# Reshaping a minibinder against a cyanobacterial cysteine dioxygenase

The starting design was an 84-residue helical minibinder with no well-defined position on its target, a cyanobacterial protein of the cysteine dioxygenase type I superfamily. All structures and binding effects described here were predicted by computation, and none was measured in a laboratory.

Target sequence, possibly one domain of the protein: MENWLVTDNGTCTNFGNIETEHPKRTYRMYRFLTEMEDILEREPDDAKRVQAIIPLVRKLLISSYWLQMEYKEPSEKTGWAVNFLYREHEYPLTVQMVTWAPGTKSTIHNHATWGIVAMVGGQEKNTFWKQDDSNAKAISKVGEQVLYPGDIIGFTGNAVHQVAPLGEEPTVSFNLYGITDRSRRYKYDEQTLEASKF

Starting binder sequence: MYDKEDIIEVILEAAKKDMDLNAFKNKLADKFGLDNIDESDSKVLILEEIYDIAKDIKDNGEDEISEEDLDEVINLLLQYLYPI

A model of the two together, with the target as the first chain:
């Protein structure tokens, strides 16, 4: 059960095993969201923020284990699907269950906000890219990491990646995203690396 | 701002008028203030899934949208708008 951090430069580093508290009472979504709001308010640095969030995500998924089953099968048209577990008008994050069908892959993209991906099922290959320091529309490949069920990865606000399921099983993940700055969100052509608005 | 009644209205109009897919996408964009639709973006396929729901309502001879279908349409619109 690995914890990964991907920063804006595309570097993916393991930050060790964080001992997860075993709650005496069921740790439910409302308590999780309350603690999330506190972290988001107190910790403006994305790297520190996601590192503080990851233990809470692990606690939530272990205690409220039924959330791991609240996903939709991938769409036959898109190859993926999202089920929103929580969102609200101007709320500082969304909580999602995401699936990708075998043989599909995402665009190369950023979220223009911090993010968390906790693997529930399947194996997900991530490739990481770095935006040029002076031109967010220019990227170069930095590395890759395969995520297994129980792994959690956090992304800082300008991290760029592409995901794809490995093997014949779909991927299932629990995802958190902050508020997207659409003016800074891009997708990149896989062959030419040409940027366009996401 | 999305009102459930606005969603129901668009879906039932598309079903009743036998609206083609392109007209439907434009109606959604106008009704919900969507940005210019990028036909090269795979997110466009989400709009096609919504269209398929309207087409099924027509094909089954229904004149109302079920709560299950309405929830699915709302979820699909959110997938179009939010990061994944």
């Amino acid at each position: 059960m690995e914890n990964w951090l991907v920063t804006d430069n595309g570097t993916c580093t393991n930050f060790g095993n964080i001992e997860t508290e075993h709650p005496k009472r069921t740790y439910r979504m409302y308590r999780f969201l309350t603690e999330m709001e506190d972290i988001l308010e107190r910790e403006p640095d994305d790297a520190k923020r996601v590192q503080a969030i990851i233990p809470l995500v692990r606690k939530l998924l272990i205690s409220s284990y039924w959330l791991q089953m609240e996903y939709k099968e991938p769409s036959e048209k898109t190859g993926w699907a999202v089920n929103f577990l929580y969102r609200e008008h101007e709320y500082p994050l969304t909580v999602q269950m995401v699936t990708w069908a075998p043989g599909t892959k995402s665009t190369i993209h950023n979220h223009a906000t911090w993010g968390i991906v906790a693997m529930v099922g399947g194996q997900e290959k991530n490739t990481f890219w770095k935006q040029d320091d002076s031109n967010a529309k220019a990227i170069s490949k930095v590395g890759e990491q395969v995520l297994y069920p129980g792994d959690i990865i956090g992304f800082t606000g300008n991290a760029v990646h592409q995901v794809a399921p490995l093997g014949e099983e779909p991927t299932v993940s629990f995802n958190l995203y902050g508020i997207t700055d659409r003016s800074r969100r891009y997708k990149y052509d896989e062959q030419t690396l040409e940027a366009s608005k996401f | 701002m999305y009102d459930k009644e606005d969603i129901i209205e668009v879906i039932l109009e598309a079903a009743k008028k036998d609206m083609d897919l392109n007209a439907f996408k434009n109606k959604l964009a106008d009704k919900f203030g969507l940005d210019n639709i990028d036909e090269s973006d795979s997110k466009v396929l989400i709009l096609e899934e919504i269209y398929d729901i309207a087409k099924d309502i027509k094909d089954n001879g229904e004149d109302e949208i079920s709560e299950e279908d309405l929830d699915e349409v709302i979820n699909l619109l959110l997938q179009y708008l939010y990061p994944i």

Each mutant was made from the best design up to that point, called the current lead, and compared with it. Target residues are labelled as such, and all others belong to the binder.

## The faces of helices 3 and 4

Relative to the starting design, Y80F in helix 4 was predicted to strengthen the association, and it became the current lead. The mutation removed a hydroxyl group and kept the aromatic ring. F80 only grazed target R182, and with no reliable earlier pose for comparison, the contacts did not explain the gain.

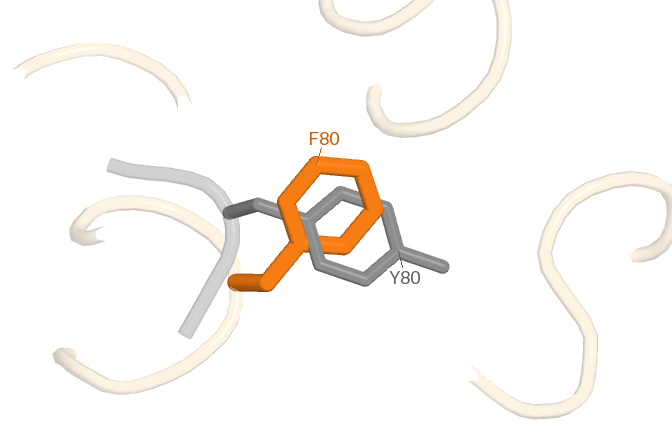
Y80F, with no target residue near enough to draw; close-ups show the old side chain in gray, the new in orange and target residues in blue. The close-ups each come from a single predicted structure, whose polar contacts are dashed; the description keeps to bonds found in a majority of the models.

S42P, in helix 3, was computed to be strongly stabilizing for binding and was carried forward. Serine had rested against target W80, and proline kept that contact while also reaching target T107. In the preceding loop, D38 gained a salt bridge to target K187, and D41 packed against the same lysine. Proline suits the start of a helix and offers a nonpolar ring to tryptophan, so it may have both steadied this corner and improved its fit.

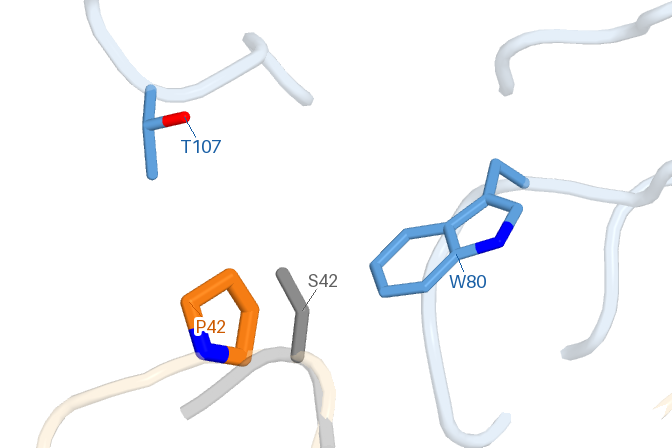
S42P beside target W80 and T107.

With L45F, also in helix 3, predicted target engagement fell sharply. Leucine had lain against target K77 and T78, whereas the phenylalanine mutant had no dependable pose. A large, rigid ring was probably more than the space beside this target loop could hold.

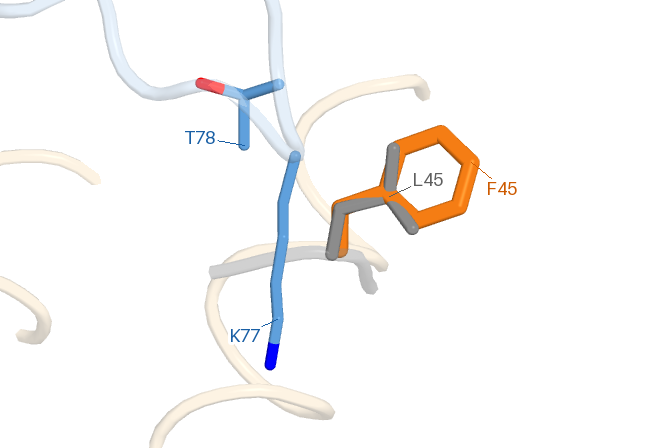
L45F beside target K77 and T78.

## The acidic residues in and before helix 3

Compared with the current lead, D41S/E49M/Y82K greatly weakened the modelled association. D41 had packed against target K187 and F198, and E49 had hydrogen-bonded to target S75. Y82, in the loop after helix 4, had touched target F84, R87 and T94. The mutant could not be placed with confidence. Removing two acids and adding a lysine plausibly suited this lysine- and arginine-rich site poorly, but no single mutation could be blamed.

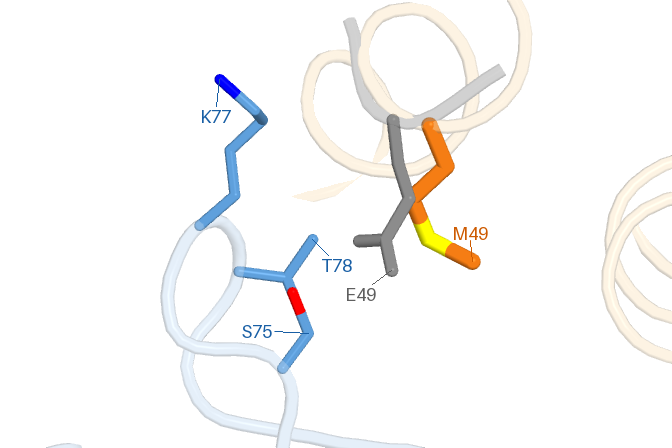
E49M near target S75, K77 and T78, with the mutant laid onto the earlier design's pose.

The helix 3 mutation E48Q was predicted to destabilize binding. Glutamate had both packed against target K77 and formed a salt bridge with it, while glutamine hardly reached it. L45 also lost its packing on that lysine, and a new bridge from D41 to target K187 did not compensate. Because the two side chains are nearly the same shape, the negative charge was probably what mattered.

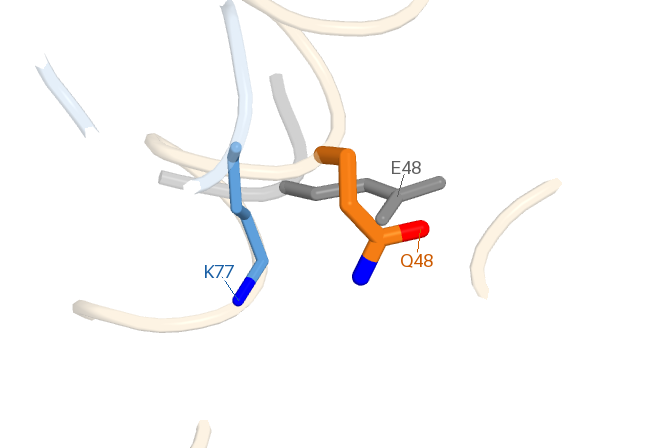
E48Q beside target K77.

Under D38L/I74V, computed engagement was much reduced. Leucine could not replace the salt bridge from D38 to target K187, and valine in helix 4 lost the faint touch of I74 on target R87. P42 came away from target W80 and T107, and E72 lost its bridge to target K72. Although Q79 gained packing on target W80 and I84 met target V98 and H111, the pattern suggested a shift to a poorer fit.

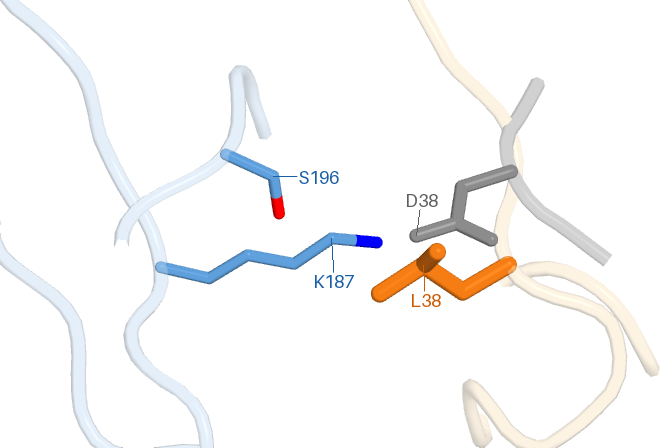
D38L near target K187 and S196.

## Helix 4 and the loops along the interface

Against the current lead, Q79W in helix 4 was expected to weaken the association greatly. Glutamine had hydrogen-bonded to target W80 while lying across target V82 and F84, all on one strand. With tryptophan, no clear pose emerged. The bulky ring probably could not fit there or reproduce the amide's hydrogen bond.

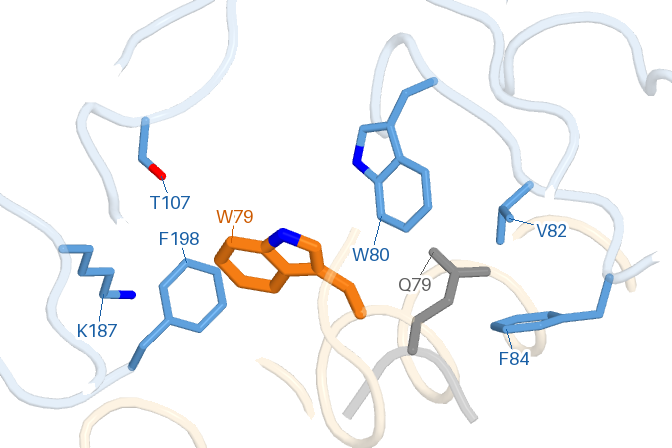
Q79W among target W80, V82, F84, T107, K187 and F198.

D38Y/E72A was strongly destabilizing for binding in the prediction. It removed the salt bridges from D38 to target K187 and from E72, in helix 4, to target K72. Tyrosine found no lasting partner, and alanine merely brushed target S75. D41, P42 and L45 also lost packing against target K187, T107 and T78, respectively. Losing two charge pairs was a likely cause, though their shares could not be separated.

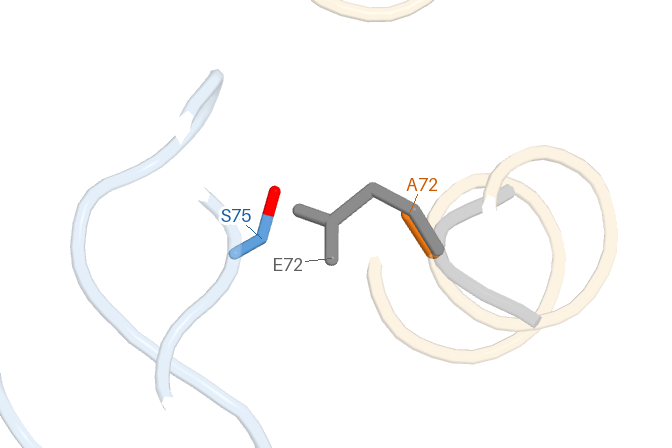
E72A near target S75, with the old binder laid onto the new pose.

The predicted effect of L78I, in helix 4, was a steep drop in engagement. Leucine had packed against target F84 and R87, but its isomer left the binder without a settled pose. Isoleucine branches right next to the backbone, which may have disturbed the helix or crowded its approach to the target.

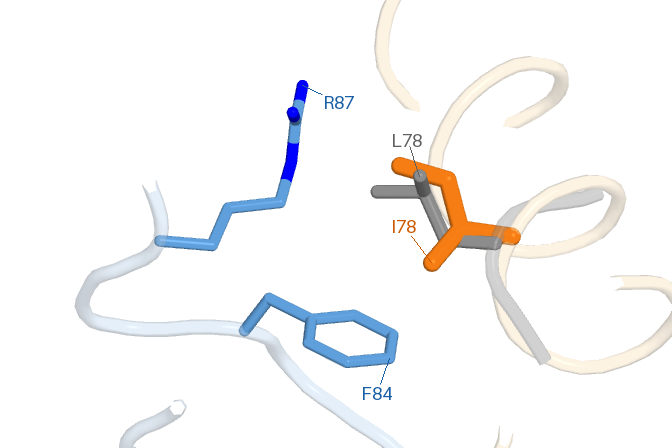
L78I near target F84 and R87, with the mutant laid onto the earlier design's pose.

Relative to the current lead, Q79L greatly weakened the computed association. Leucine packed against target W80, V82 and F84 but could not hydrogen-bond to the tryptophan. P42, D41 and L45 each lost a packing contact, and K43 came close to the like-charged target R185. New salt bridges from D41 to target K187 and from D71 to target R87 did not rescue it. Together with Q79W, this suggested that position 79 needed a slender polar side chain even among hydrophobic neighbours.

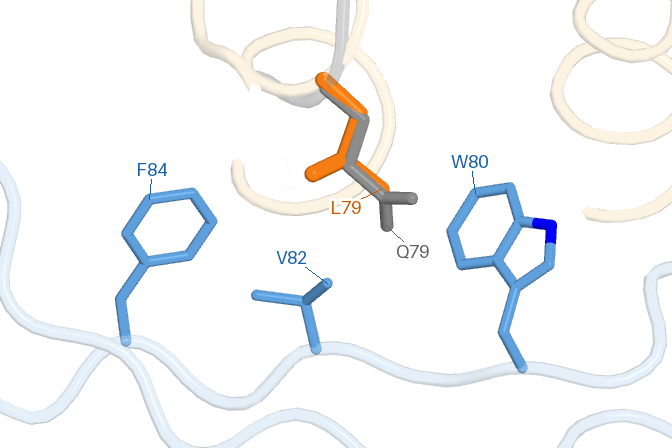
Q79L against target W80, V82 and F84.

D38S/Y82W was modelled as highly destabilizing for binding. Serine gave up the bridge to target K187 and made no stable contact in its place. Tryptophan kept the tyrosine's packing on target F84, R87 and T94 and added target L93. The contacts therefore pointed toward position 38, though D38 was never mutated alone.

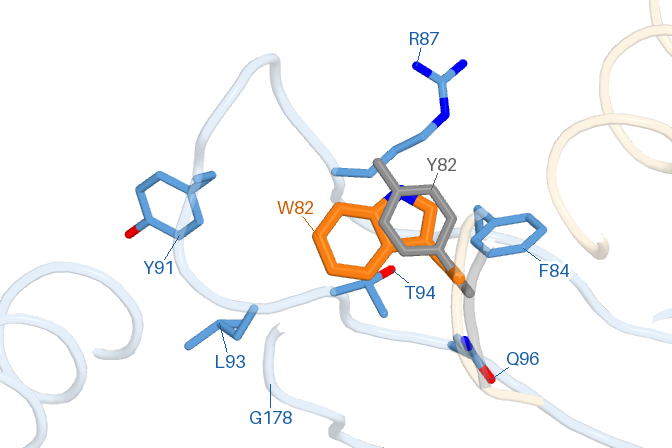
Y82W among target F84, R87, Y91, L93, T94, Q96 and G178.

For P83H, in the binder's C-terminal loop, predicted engagement was far lower. Proline had nestled against target H111, Y177 and T180, with its backbone hydrogen-bonded to target Q96. Of these partners histidine kept only target Y177, while adding packing and a hydrogen bond with target R185. D41 also bridged to target K187, and I84 reached target W100. The compact, rigid proline probably held the tail in a shape that these new contacts could not make up for.

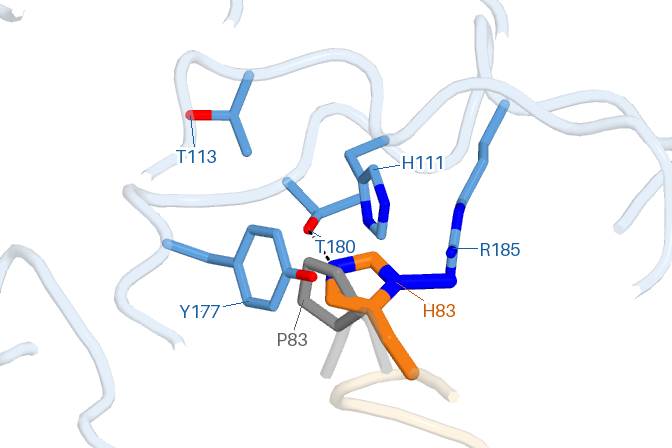
P83H among target H111, T113, Y177, T180 and R185.

## Positions 45 and 75

Compared with the current lead, L45G/N75S was predicted to strengthen the association, and both mutations were carried forward. Glycine only skimmed target K77 and T78. Serine in helix 4 gave up the asparagine's hydrogen bonds to the backbone of target V82 and F84, and Y82 left target R87. In exchange, K43 packed on target W80, D41 bridged to target K187, and the I84 backbone hydrogen-bonded to target Y177. The smaller residues may have let the binder settle differently.

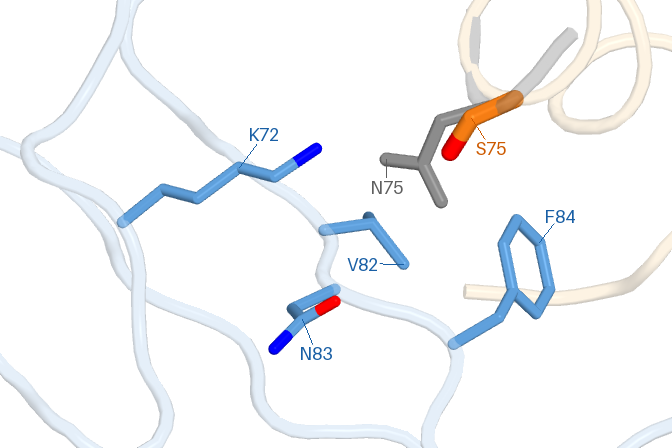
N75S near target K72, V82, N83 and F84.

The reversal G45L was computed to destabilize binding. Leucine regained its packing on target K77 and T78, S75 formed hydrogen bonds to target K72 and the backbone of target V82, and Y82 returned to target R87. K43, however, lost target W80. This mutant isolated position 45 and showed that glycine was favored over leucine, at least alongside S75. As with L45F, bulk here may have kept helix 3 from seating well.

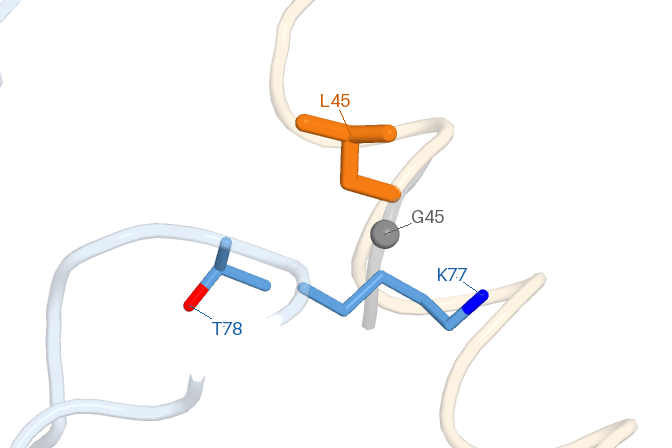
G45L beside target K77 and T78.

With G45D/S75N/L81Y, modelled engagement was reduced. Aspartate packed against target K77 and T78 without forming a salt bridge, and asparagine restored the bonds to the backbone of target V82 and F84. Position 81, in helix 4, stayed at the fringe of target R182. Y2 and Y82 gained contacts with target R87, but K43 left target F198 and I84 lost its bond to target Y177. The result fitted a preference for little bulk at position 45 without isolating it.

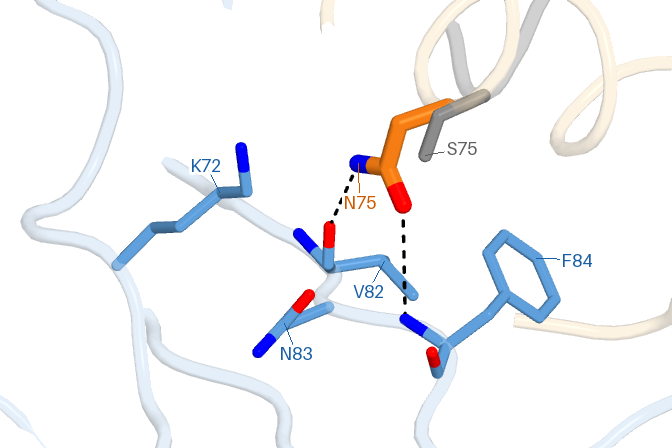
S75N near target K72, V82, N83 and F84.

## The C-terminal segment

Relative to the current lead, S75N/L78E/Y82W strengthened the predicted association and took its place. N75 bonded to the backbone of target V82 and F84 and also to target R87, against which I74 now packed. E78 kept the leucine's contact with target F84 but not with target R87. W82 retained target F84 and T94 and spread onto target L93, G178 and I179, while I84 lost its bond to target Y177. The broader ring and added hydrogen bonds plausibly helped, but S75N and Y82W had each appeared in a poorer mutant, so the credit belonged to the combination.

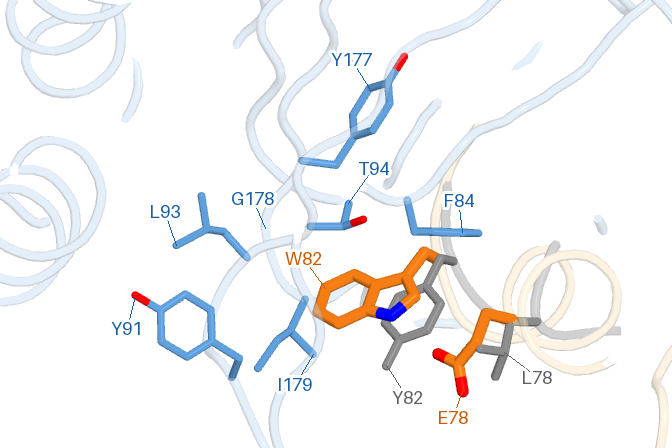
Y82W and L78E among target F84, Y91, L93, T94, Y177, G178 and I179.

I84L, at the binder's C-terminus, was expected to be destabilizing for binding and was not kept. Leucine packed on target W80 and V82 as isoleucine had, and it added a backbone hydrogen bond to target Y177. Farther away, I74 lost its packing on target R87. This small exchange did not clearly account for the decline.

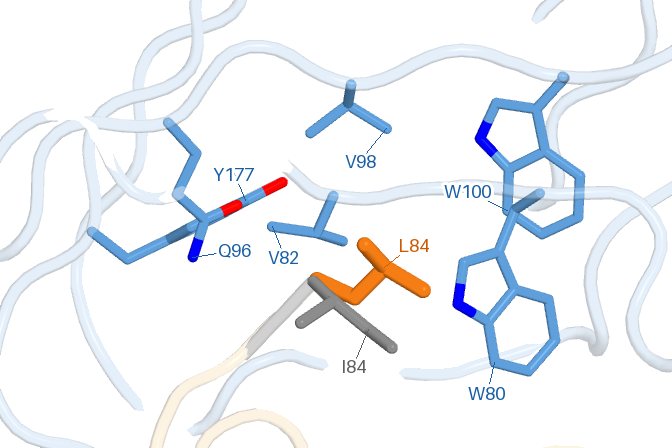
I84L among target W80, V82, Q96, V98, W100 and Y177.

## What this target wants from a binder

The best design carried S42P/L45G/L78E/Y80F/Y82W, with position 75 back at its original asparagine. It had a confidently modelled interface and was predicted to bind far better than the start.

Final binder sequence: MYDKEDIIEVILEAAKKDMDLNAFKNKLADKFGLDNIDESDPKVGILEEIYDIAKDIKDNGEDEISEEDLDEVINLLEQFLWPI

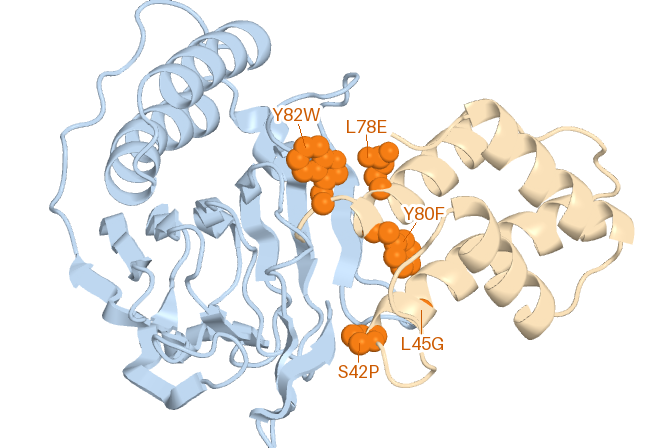
The final complex, with the target in pale blue, the binder in pale orange and side chains that differ from the start as orange spheres.

The predictions favored a binder that covered the strand bearing target W80, V82 and F84 with nonpolar and amide side chains. P42, I46 and I84 packed on target W80, Q79 hydrogen-bonded to it, and N75 bonded to the strand's backbone. Beside them, a broad aromatic at position 82 lay against target F84, L93 and T94, and proline at 83 fitted against target H111, Y177 and T180. Phenylalanine was preferred to tyrosine at position 80.

Around this center, the predictions favored acids facing the target's lysines. In the final design, D35 paired with target K197, D41 with target K187, D52 with target K77 and E72 with target K72, while E48 and E49 also lay against target K77. D38 appeared worth keeping, though the evidence came only from combined mutants.

The changes to avoid, by these predictions, were bulk at position 45, large or nonpolar replacements for Q79, histidine in place of P83, and neutralizing the acids near the target's lysines. Even exchanging leucine and isoleucine was unfavorable at positions 78 and 84, so the exact shape of a side chain seemed to matter as much as its chemical class.